The target is an AA1-like domain-containing protein from Ophiocordyceps australis: MRVLVLGSLVALATATLPAQSQQREEIKIADFYVRQDVFNGAKVVHAVGFKLAGRDTTDLACYTTEPVFPNPTEAGTCGDSTYRFTLHQGTDAAEFALRIYHQVDPSIGLWGQGNVPSVCHAGGAGPDDFVCNQVGGPVSIFIDNTRPRVDS

The starting binder is a nanobody: QVQLVESGGGLVQAGGSLRLSCAASGRTSSNYIMGWFRQAPGKEREFVAAIWSSSSPTYYADSVKGRFTISRDNAKNTVYLQMNSLKPEDTAVYYCAAYDVITGRFTIDDFDYWGQGTQVTVSS

Structure prediction before any mutation:
Amino acid sequence: MRVLVLGSLVALATATLPAQSQQREEIKIADFYVRQDVFNGAKVVHAVGFKLAGRDTTDLACYTTEPVFPNPTEAGTCGDSTYRFTLHQGTDAAEFALRIYHQVDPSIGLWGQGNVPSVCHAGGAGPDDFVCNQVGGPVSIFIDNTRPRVDS
Amino acid sequence: QVQLVESGGGLVQAGGSLRLSCAASGRTSSNYIMGWFRQAPGKEREFVAAIWSSSSPTYYADSVKGRFTISRDNAKNTVYLQMNSLKPEDTAVYYCAAYDVITGRFTIDDFDYWGQGTQVTVSS
């Protein structure tokens, strides 16, 4: 059982970063959109994009094409940064949620998920083509390094 | 799944250089952070350096900054550790490791995939 447990904690304490001040971050999402096809309620997402603002960045463009939805297997990128995202089914009747990942340093990976309220309109490339856009102004998603216990 | 194979270790005199390679096979994507760790006899494994599979940011332990450089060649799915100005205290088994940010649970100590290690010995 090495697990790791192991304490693997030899992360050297990452002496270059204050561990406590790096454990939580507010992420602001703006200009979120999804382009999708919808067939009898089934969705195929073709594009996702938004602007991300965090502790050390503002107006960072994030986007990907053809992501697997609603159970993503790959993260989208946000420029040449250490931020990543995945698109998920929303909760509480929201259609979409974003999960944001930020690897601040080798010992601190932050993540969190939140709904992004949006409305969908015909996209114009056929009867099943829809574009969904964020409504209600900027959305905050709080990310941290407190991950739930695994109960797959 | 990712499989990692290290190479390039050996015996070198203090002040010399070595280049370690870590070839990755299997599924690779923008999700992974790949890195190097080392373990000297009687000591706990320690972080050395890391790089994203798909972006420029890199990370280094303070003890190696300025002497070691991590890089990657995506066409070959390979990560390199160039080790210069080697010291006897750099003697260790060096391990390549990968962390999947989507499925990872904790920080660097929970890297999901590990190689078998390659020995580096620096003689004085």
């Amino acid at each position: 059982m090495r697990v790791l447990v192991l304490g693997s904690l030899v992360a050297l304490a990452t002496a270059t970063l204050p561990a406590q001040s790096q454990q939580r971050e507010e992420i602001k999402i703006a200009d979120f959109y999804v382009r999708q096809d919808v067939f009898n309620g089934a969705k195929v997402v073709h594009a996702v994009g938004f602007k991300l603002a965090g502790r050390d960045t503002t107006d960072l463009a994030c986007y990907t094409t053809e992501p697997v939805f609603p159970n993503p297997t790959e993260a989208g990128t946000c420029g040449d940064s250490t931020y990543r995202f995945t698109l998920h089914q929303g909760t509480d009747a929201a259609e979409f949620a974003l999960r944001i990942y930020h690897q601040v340093d080798p010992s601190i990976g932050l993540w969190g998920q939140g709904n992004v309220p949006s409305v969908c309109h015909a996209g114009g490339a056929g009867p099943d083509d829809f574009v969904c856009n964020q409504v209600g102004g900027p959305v905050s998603i709080f990310i941290d390094n407190t991950r739930p216990r695994v109960d797959s | 799944q990712v499989q990692l194979v290290e190479s390039g270790g050996g015996l070198v005199q203090a002040g010399g250089s070595l280049r370690l390679s870590c070839a990755a096979s299997g599924r690779t994507s923008s999700n992974y952070i790949m890195g190097w760790f080392r373990q000297a006899p009687g000591k706990e494994r320690e972080f050395v350096a890391a790089i994203w599979s798909s972006s420029s940011p890199t990370y280094y332990a303070d003890s190696v900054k300025g002497r070691f450089t991590i890089s990657r060649d995506n066409a070959k799915n390979t990560v390199y550790l160039q080790m210069n100005s080697l010291k006897p205290e750099d003697t260790a088994v060096y391990y390549c490791a990968a962390y999947d940010v989507i499925t990872g649970r904790f920080t660097i100590d929970d890297f999901d995939y590990w190689g078998q290690g390659t020995q580096v010995t620096v003689s004085s």

The site combines target strands carrying R84, T86 and Q103 with loops around E74, D80, P106 and V150. The nanobody's first binding loop, CDR1, lies by target T73 to A75, CDR2 by D80 to R84, and CDR3 reaches toward P106 and V150. Numbering is sequential along each chain and follows no antibody scheme. All structures and outcomes here are computed, not measured. Each design is made from the best so far, the incumbent, and compared with it.

CDR3 residue R105 rests against target V150. Good or bad for binding: R105Y?

Prediction: Bad. The design has no reliable pose, so the tyrosine's contacts are unknown. A rigid, neutral ring may be a poor substitute for the flexible, charged arginine. The starting nanobody remains the incumbent.

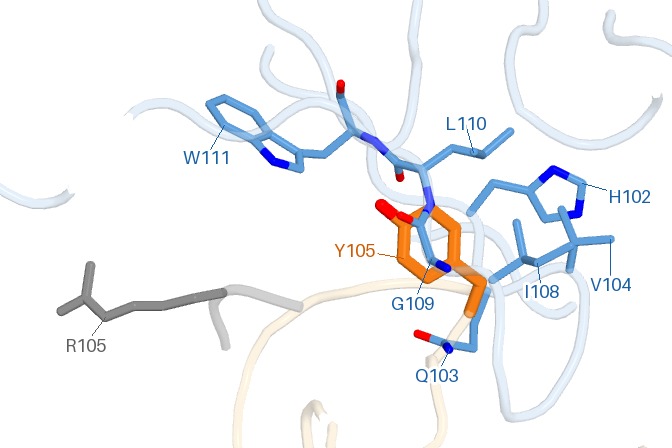
R105Y is overlaid on the parent's pose, with the old side chain gray, the new one orange and target residues, including Q103 and W111, blue. Here and below, any dashes link polar atoms that lie close in one sampled model; the text follows the consensus of the predictions, so the two can differ.

S55 in CDR2 touches target D80 and hydrogen-bonds to target R84 and the S81 backbone. Is S55I an upgrade?

Prediction: No, a downgrade. No dependable placement emerges. Isoleucine has no hydroxyl, and its branched hydrocarbon probably suits this polar spot poorly.

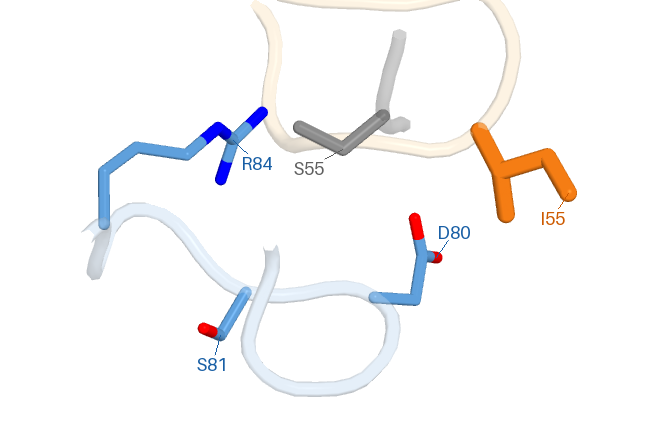
S55I is overlaid on the parent's pose beside target D80, S81 and R84.

In CDR3, the G104 backbone hydrogen-bonds to target R147, and R105 lies against target V150. What is the effect of G104I with R105Y on binding?

Prediction: Strongly negative. The pose is uncertain. The loss exceeds that from R105Y alone, suggesting that isoleucine adds a cost, perhaps by restricting a backbone that glycine leaves free.

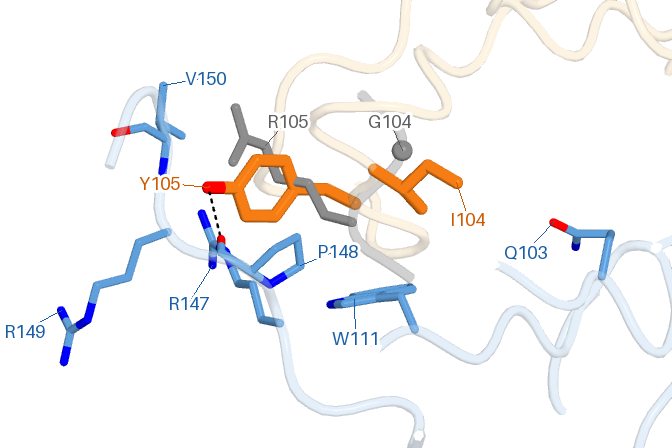
G104I and R105Y appear with target Q103, W111 and R147 to V150.

CDR3 residue F106 only grazes target R147, and binder D109 makes no lasting contact. Good or bad for binding: F106W with D109S?

Prediction: Bad. Without a trustworthy pose, contacts cannot explain the result. The larger ring, the lost charge or both could be responsible.

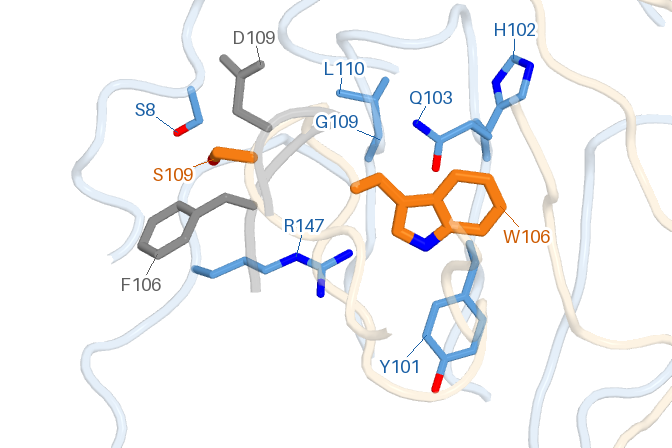
F106W and D109S are overlaid on the parent's pose near target Q103, G109 and R147.

The incumbent's F106 has just that glancing contact with target R147. Is F106G an upgrade?

Prediction: Yes, a large upgrade, and this design becomes the incumbent. The G106 backbone hydrogen-bonds to target Q103 and to the backbones of target I108 and G109. Binder S29 also gains contact with target E74. Removing the ring probably lets CDR3 come close enough to pair its main chain with the target strand.

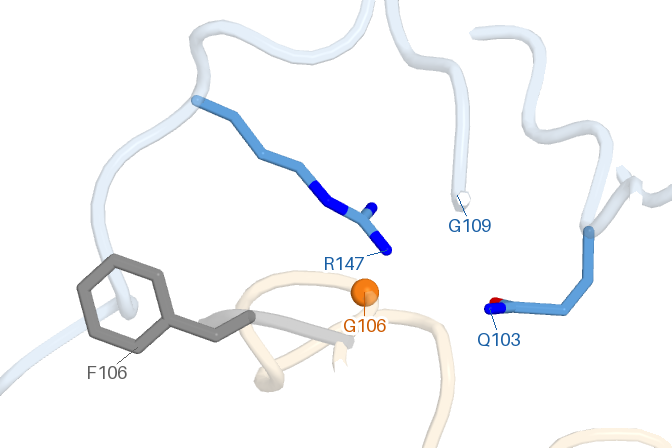
F106G is shown with target Q103, G109 and R147.

Binder S55 still touches target D80 and bonds to target R84 and the S81 backbone. What does S55F do to binding?

Prediction: The effect is strongly negative. The nanobody cannot be placed with confidence. As with isoleucine, the likely trouble is a bulky, nonpolar group where a small hydroxyl has polar partners.

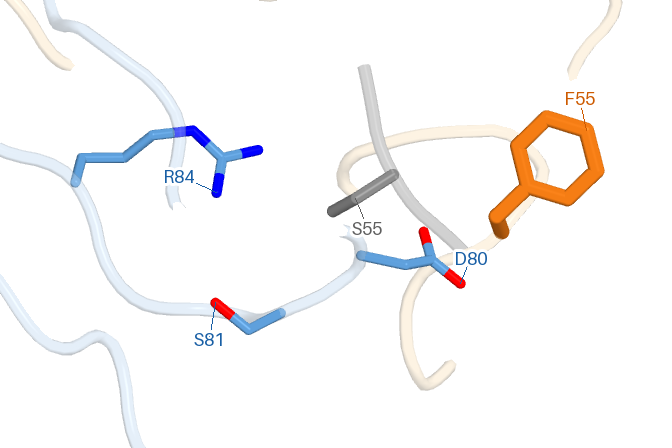
S55F is superimposed on the parent's pose by target D80, S81 and R84.

S56 in CDR2 hydrogen-bonds to target D80 through both side chain and backbone, while binder R105 now lies against target P148 and R149. Good or bad for binding: S56T with R105Y?

Prediction: Very bad. Y105 keeps those neighbours and bonds to the R149 backbone, but T56 loses hold of D80. The pose shifts, and despite gains elsewhere in CDR3, binder S54 and S55 lose their bonds to target R84. Disruption of CDR2 plausibly outweighs the gains, though neither mutation can be blamed alone.

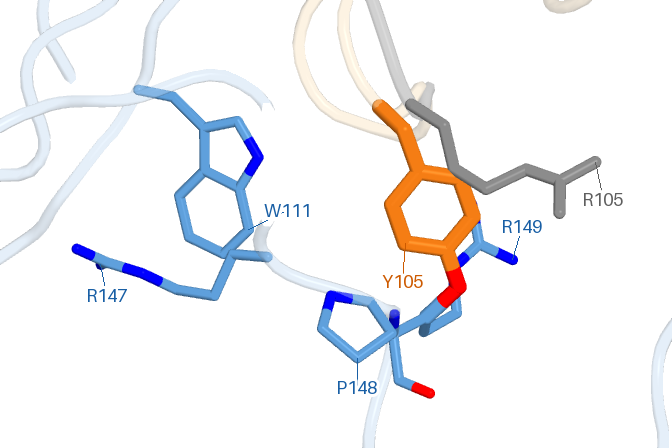
R105Y is shown among target W111, R147, P148 and R149.

S53 in CDR2 has no consistent target contact, and Y99 in CDR3 just brushes target Q103 and R147. Is S53W with Y99F an upgrade?

Prediction: Yes, an upgrade, and both mutations join F106G in the incumbent. The contacts do not explain why: W53 finds no regular partner, F99 only skims Q103, and binder P57 loses contact with target S81. Better packing within the nanobody is possible, but the contributions of the two mutations cannot be separated.

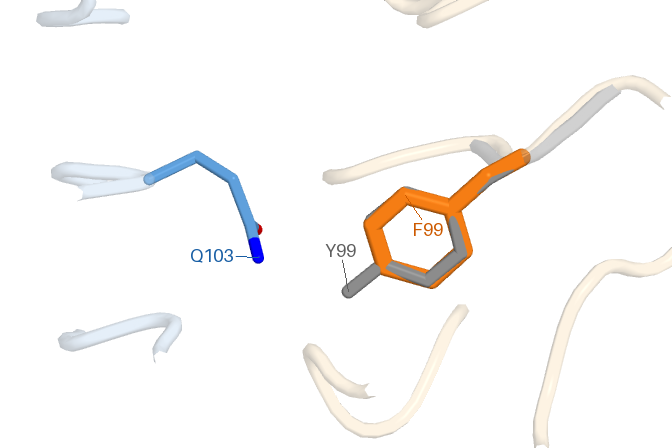
Y99F appears beside target Q103, with the parent laid onto the variant's pose.

In CDR3, G104 now grazes target R149, while binder I108 rests on target P106 and shares a backbone hydrogen bond with it. What is the effect of G104Y with I108M on binding?

Prediction: Negative. Y104 settles against R149, but binder R105 loses its contact there. M108 touches P106 without the backbone bond, and binder G106 loses its bond to target Q103. The new packing seems to come at the cost of CDR3's main-chain alignment.

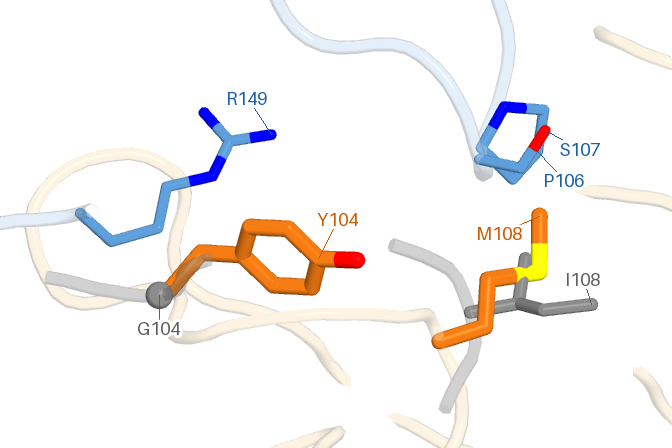
G104Y and I108M are shown with target P106, S107 and R149.

N31 in CDR1 hydrogen-bonds to the backbones of target T73 and A75 and touches E74, while binder G104 skims target R149. Good or bad for binding: N31Y with G104Y?

Prediction: Very bad. No convincing pose results. Tyrosine probably cannot reproduce the short reach of asparagine's amide to the target backbone, although G104Y may share the blame.

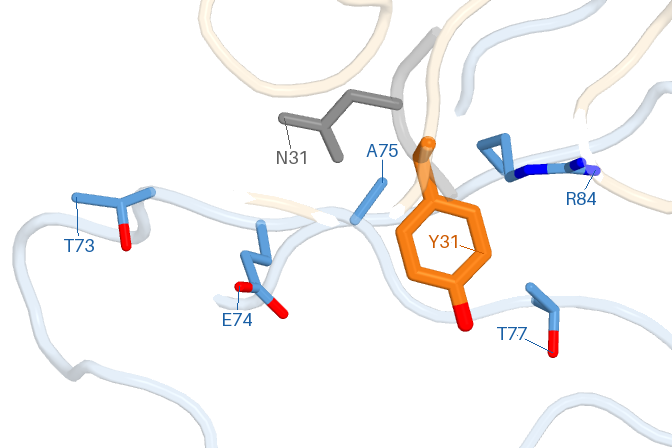
N31Y is overlaid on the parent's pose near target T73, E74, A75 and R84.

Binder N31 holds the target's T73 to A75 loop, and I102 in CDR3 lies against target T73 and Y101. Is N31D with I102A an upgrade?

Prediction: No, a downgrade. D31 trades its backbone partners for a salt bridge with target R84, and A102 contacts target E74 and A75. The pose moves, adding some CDR3 packing but costing binder S29 its contact with E74 and S30 its bonds to A75 and R84. The new charge may draw CDR1 out of position, or the smaller alanine may let the binder slide.

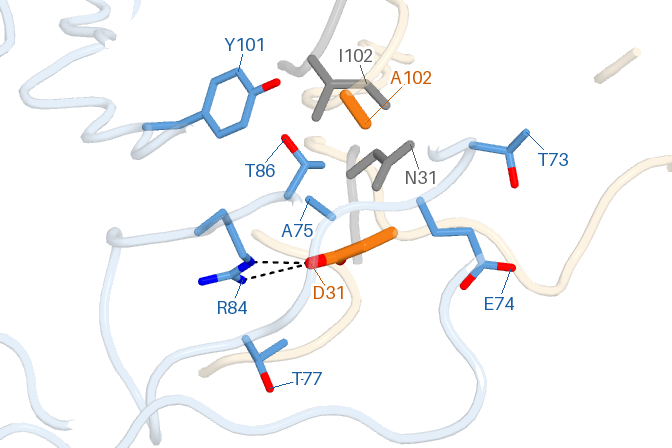
N31D and I102A appear with target residues including T73, E74, A75, R84 and Y101.

Binder S55 engages target D80, S81 and R84, whereas T103 in CDR3 scarcely reaches target R149 and V150. What is the effect of S55G with T103S on binding?

Prediction: Negative. Neither new residue keeps a stable contact. In the shifted pose, binder W52 gains contacts around target Q103 to P106, while binder S29 and S30 lose theirs. Since glycine adds no bulk, the missing hydroxyl may be the common problem at position 55, though T103S could contribute here.

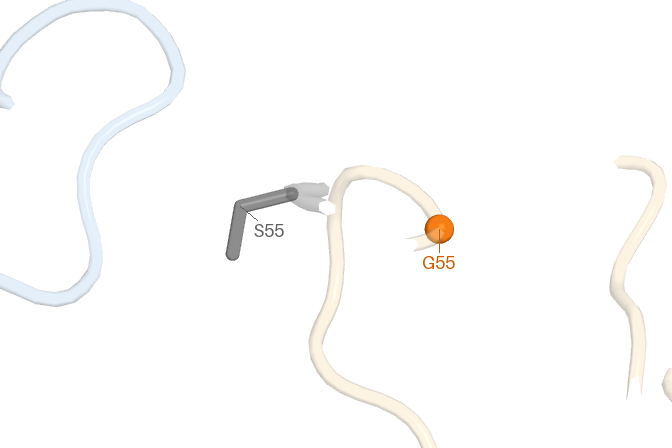
S55G is shown with the parent laid onto the variant's pose and no target residue near enough to draw.

F99 in CDR3 makes only light contact with target Q103. Good or bad for binding: F99T?

Prediction: Very bad. The design has no well-defined pose. Both tyrosine and phenylalanine support one, so an aromatic ring here may brace the binding loops from within, a role that target contacts would not reveal.

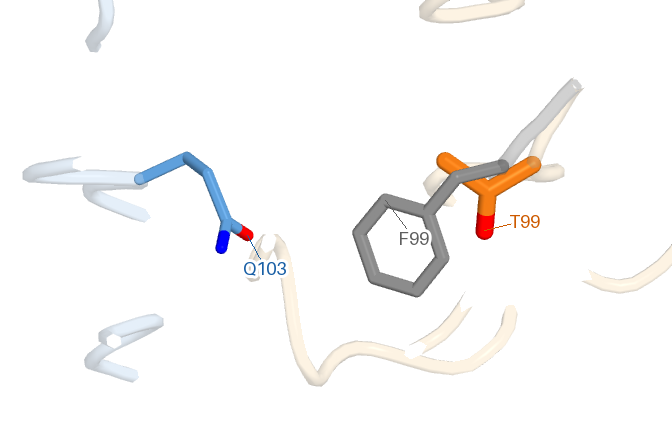
F99T is overlaid on the parent's pose next to target Q103.

In CDR1, R27 forms a salt bridge with target E74, and N31 bonds to the target backbone on either side of it. Is R27H with N31G an upgrade?

Prediction: No, a downgrade. H27 touches E74 without the salt bridge, and G31 only brushes target A75 and R84. Binder V101 and I102 gain packing, apparently too little to replace the charge pair and the amide's hydrogen bonds.

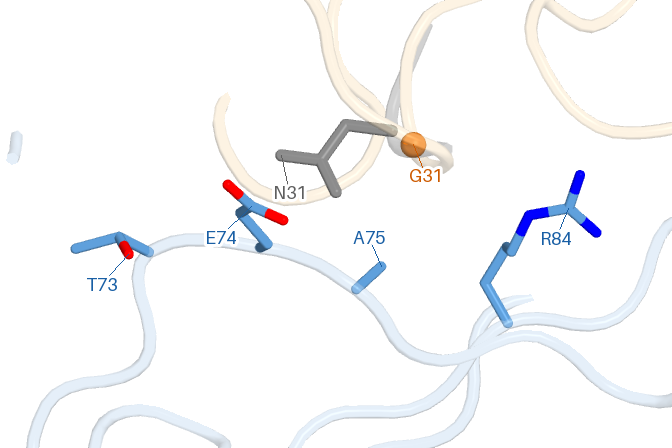
N31G is shown with target T73, E74, A75 and R84.

G104 in CDR3 sits at the edge of contact with target R149. What is the effect of G104T on binding?

Prediction: Strongly negative. T104 still hardly touches R149, and binder R105 loses its packing there. That modest change does not fully explain the size of the loss. Threonine branches close to the backbone and may disfavor a bend that glycine allows.

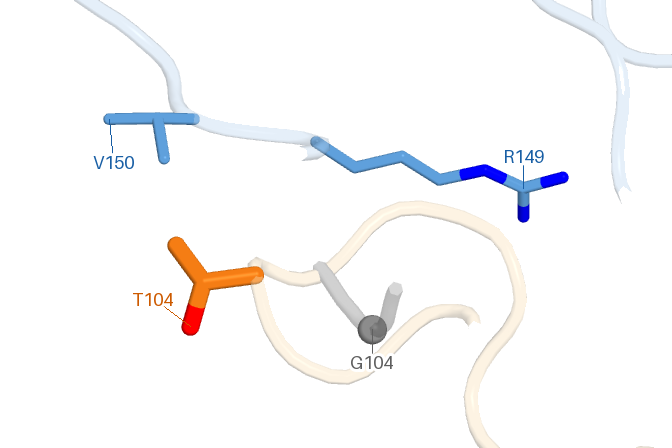
G104T appears beside target R149 and V150.

The same glycine, faintly touching target R149, can also become proline. Good or bad for binding: G104P?

Prediction: Very bad. P104 nestles against target W111 and V150, but the pose shifts. Binder G106 loses its bonds to target Q103 and G109, and binder S29 leaves target E74. Proline's constrained backbone probably pulls CDR3 away from the strand, again suggesting a need for glycine's freedom.

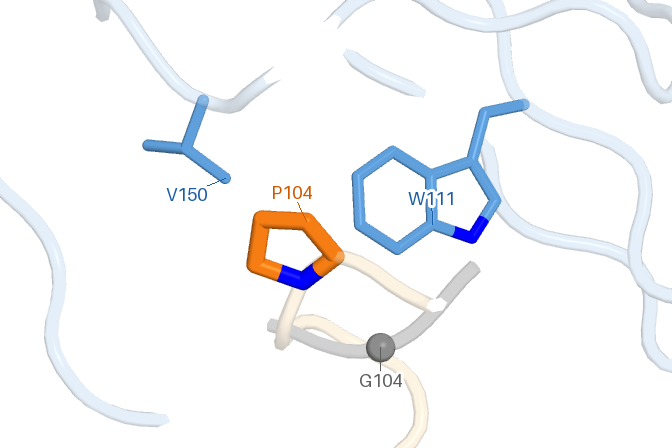
G104P appears with target W111 and V150, the parent laid onto the variant's pose.

Binder R27 pairs its charge with target E74, and T58 in CDR2 has no persistent target contact. Is R27N with T58D an upgrade?

Prediction: No, a downgrade. Neither new residue holds on to the target. CDR3 gains some packing, but binder S55 and S56 lose contacts with the target's D80 and S81 loop. The missing salt bridge may matter, as may a new negative charge in the loop that faces D80.

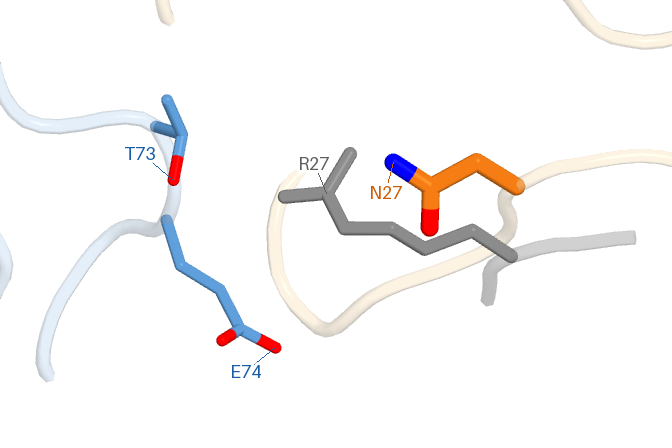
R27N is shown with target T73 and E74.

In CDR3, V101 lightly touches target R84, Y101 and Q103, and the G106 backbone bonds to target Q103 and G109. What is the effect of V101P with G106Y on binding?

Prediction: Strongly negative. No reliable pose is found. Tyrosine restores the kind of bulk that F106G removes and probably blocks the approach to the strand, though proline may also distort the loop.

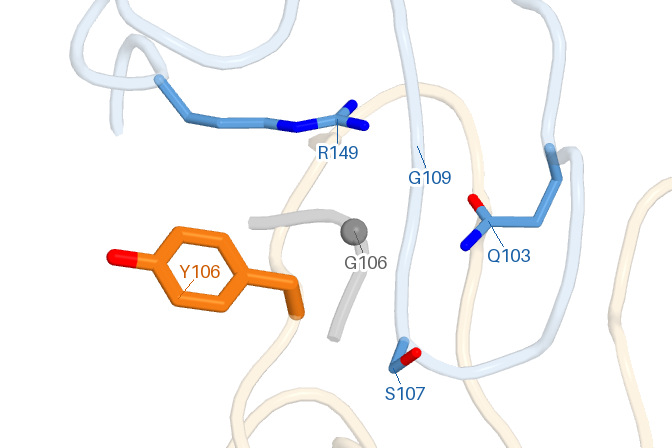
G106Y is overlaid on the parent's pose among target Q103, S107, G109 and R149.

The best design overall carries S53W, Y99F and F106G. It is predicted to bind far better than the start, with moderate confidence in the modelled interface. Its sequence is: QVQLVESGGGLVQAGGSLRLSCAASGRTSSNYIMGWFRQAPGKEREFVAAIWWSSSPTYYADSVKGRFTISRDNAKNTVYLQMNSLKPEDTAVYYCAAFDVITGRGTIDDFDYWGQGTQVTVSS

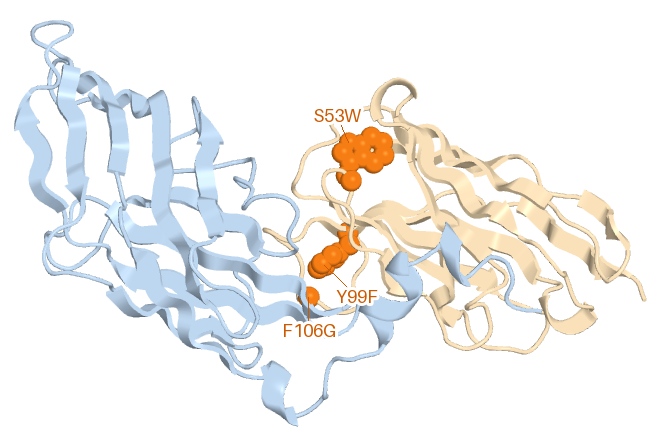
The whole complex shows the target in pale blue and the binder in pale orange, with side chains that differ from the start as orange spheres.

For this target, the predictions favor a CDR3 that can bring its backbone close to target Q103, P106 and G109. Glycine at binder position 106 gives the clearest gain, in a loop that keeps glycine at 104, arginine at 105 against target R149, and isoleucine at 108 on target P106. Binder position 99 appears to need an aromatic ring, with phenylalanine favored in combination with W53.

In the other loops, the predictions favor well-placed polar groups. Binder R27 pairs with target E74, S30 and N31 bond to the neighbouring target backbone, and serines at 54 to 56 engage target D80, S81 and R84. Binder F47, W52 and Y59 supply aromatic packing, though no design tests them. The changes to avoid are bulk at binder position 106, replacement of G104, loss of the hydroxyl at 55 or the ring at 99, and new packing gained at the expense of existing hydrogen bonds.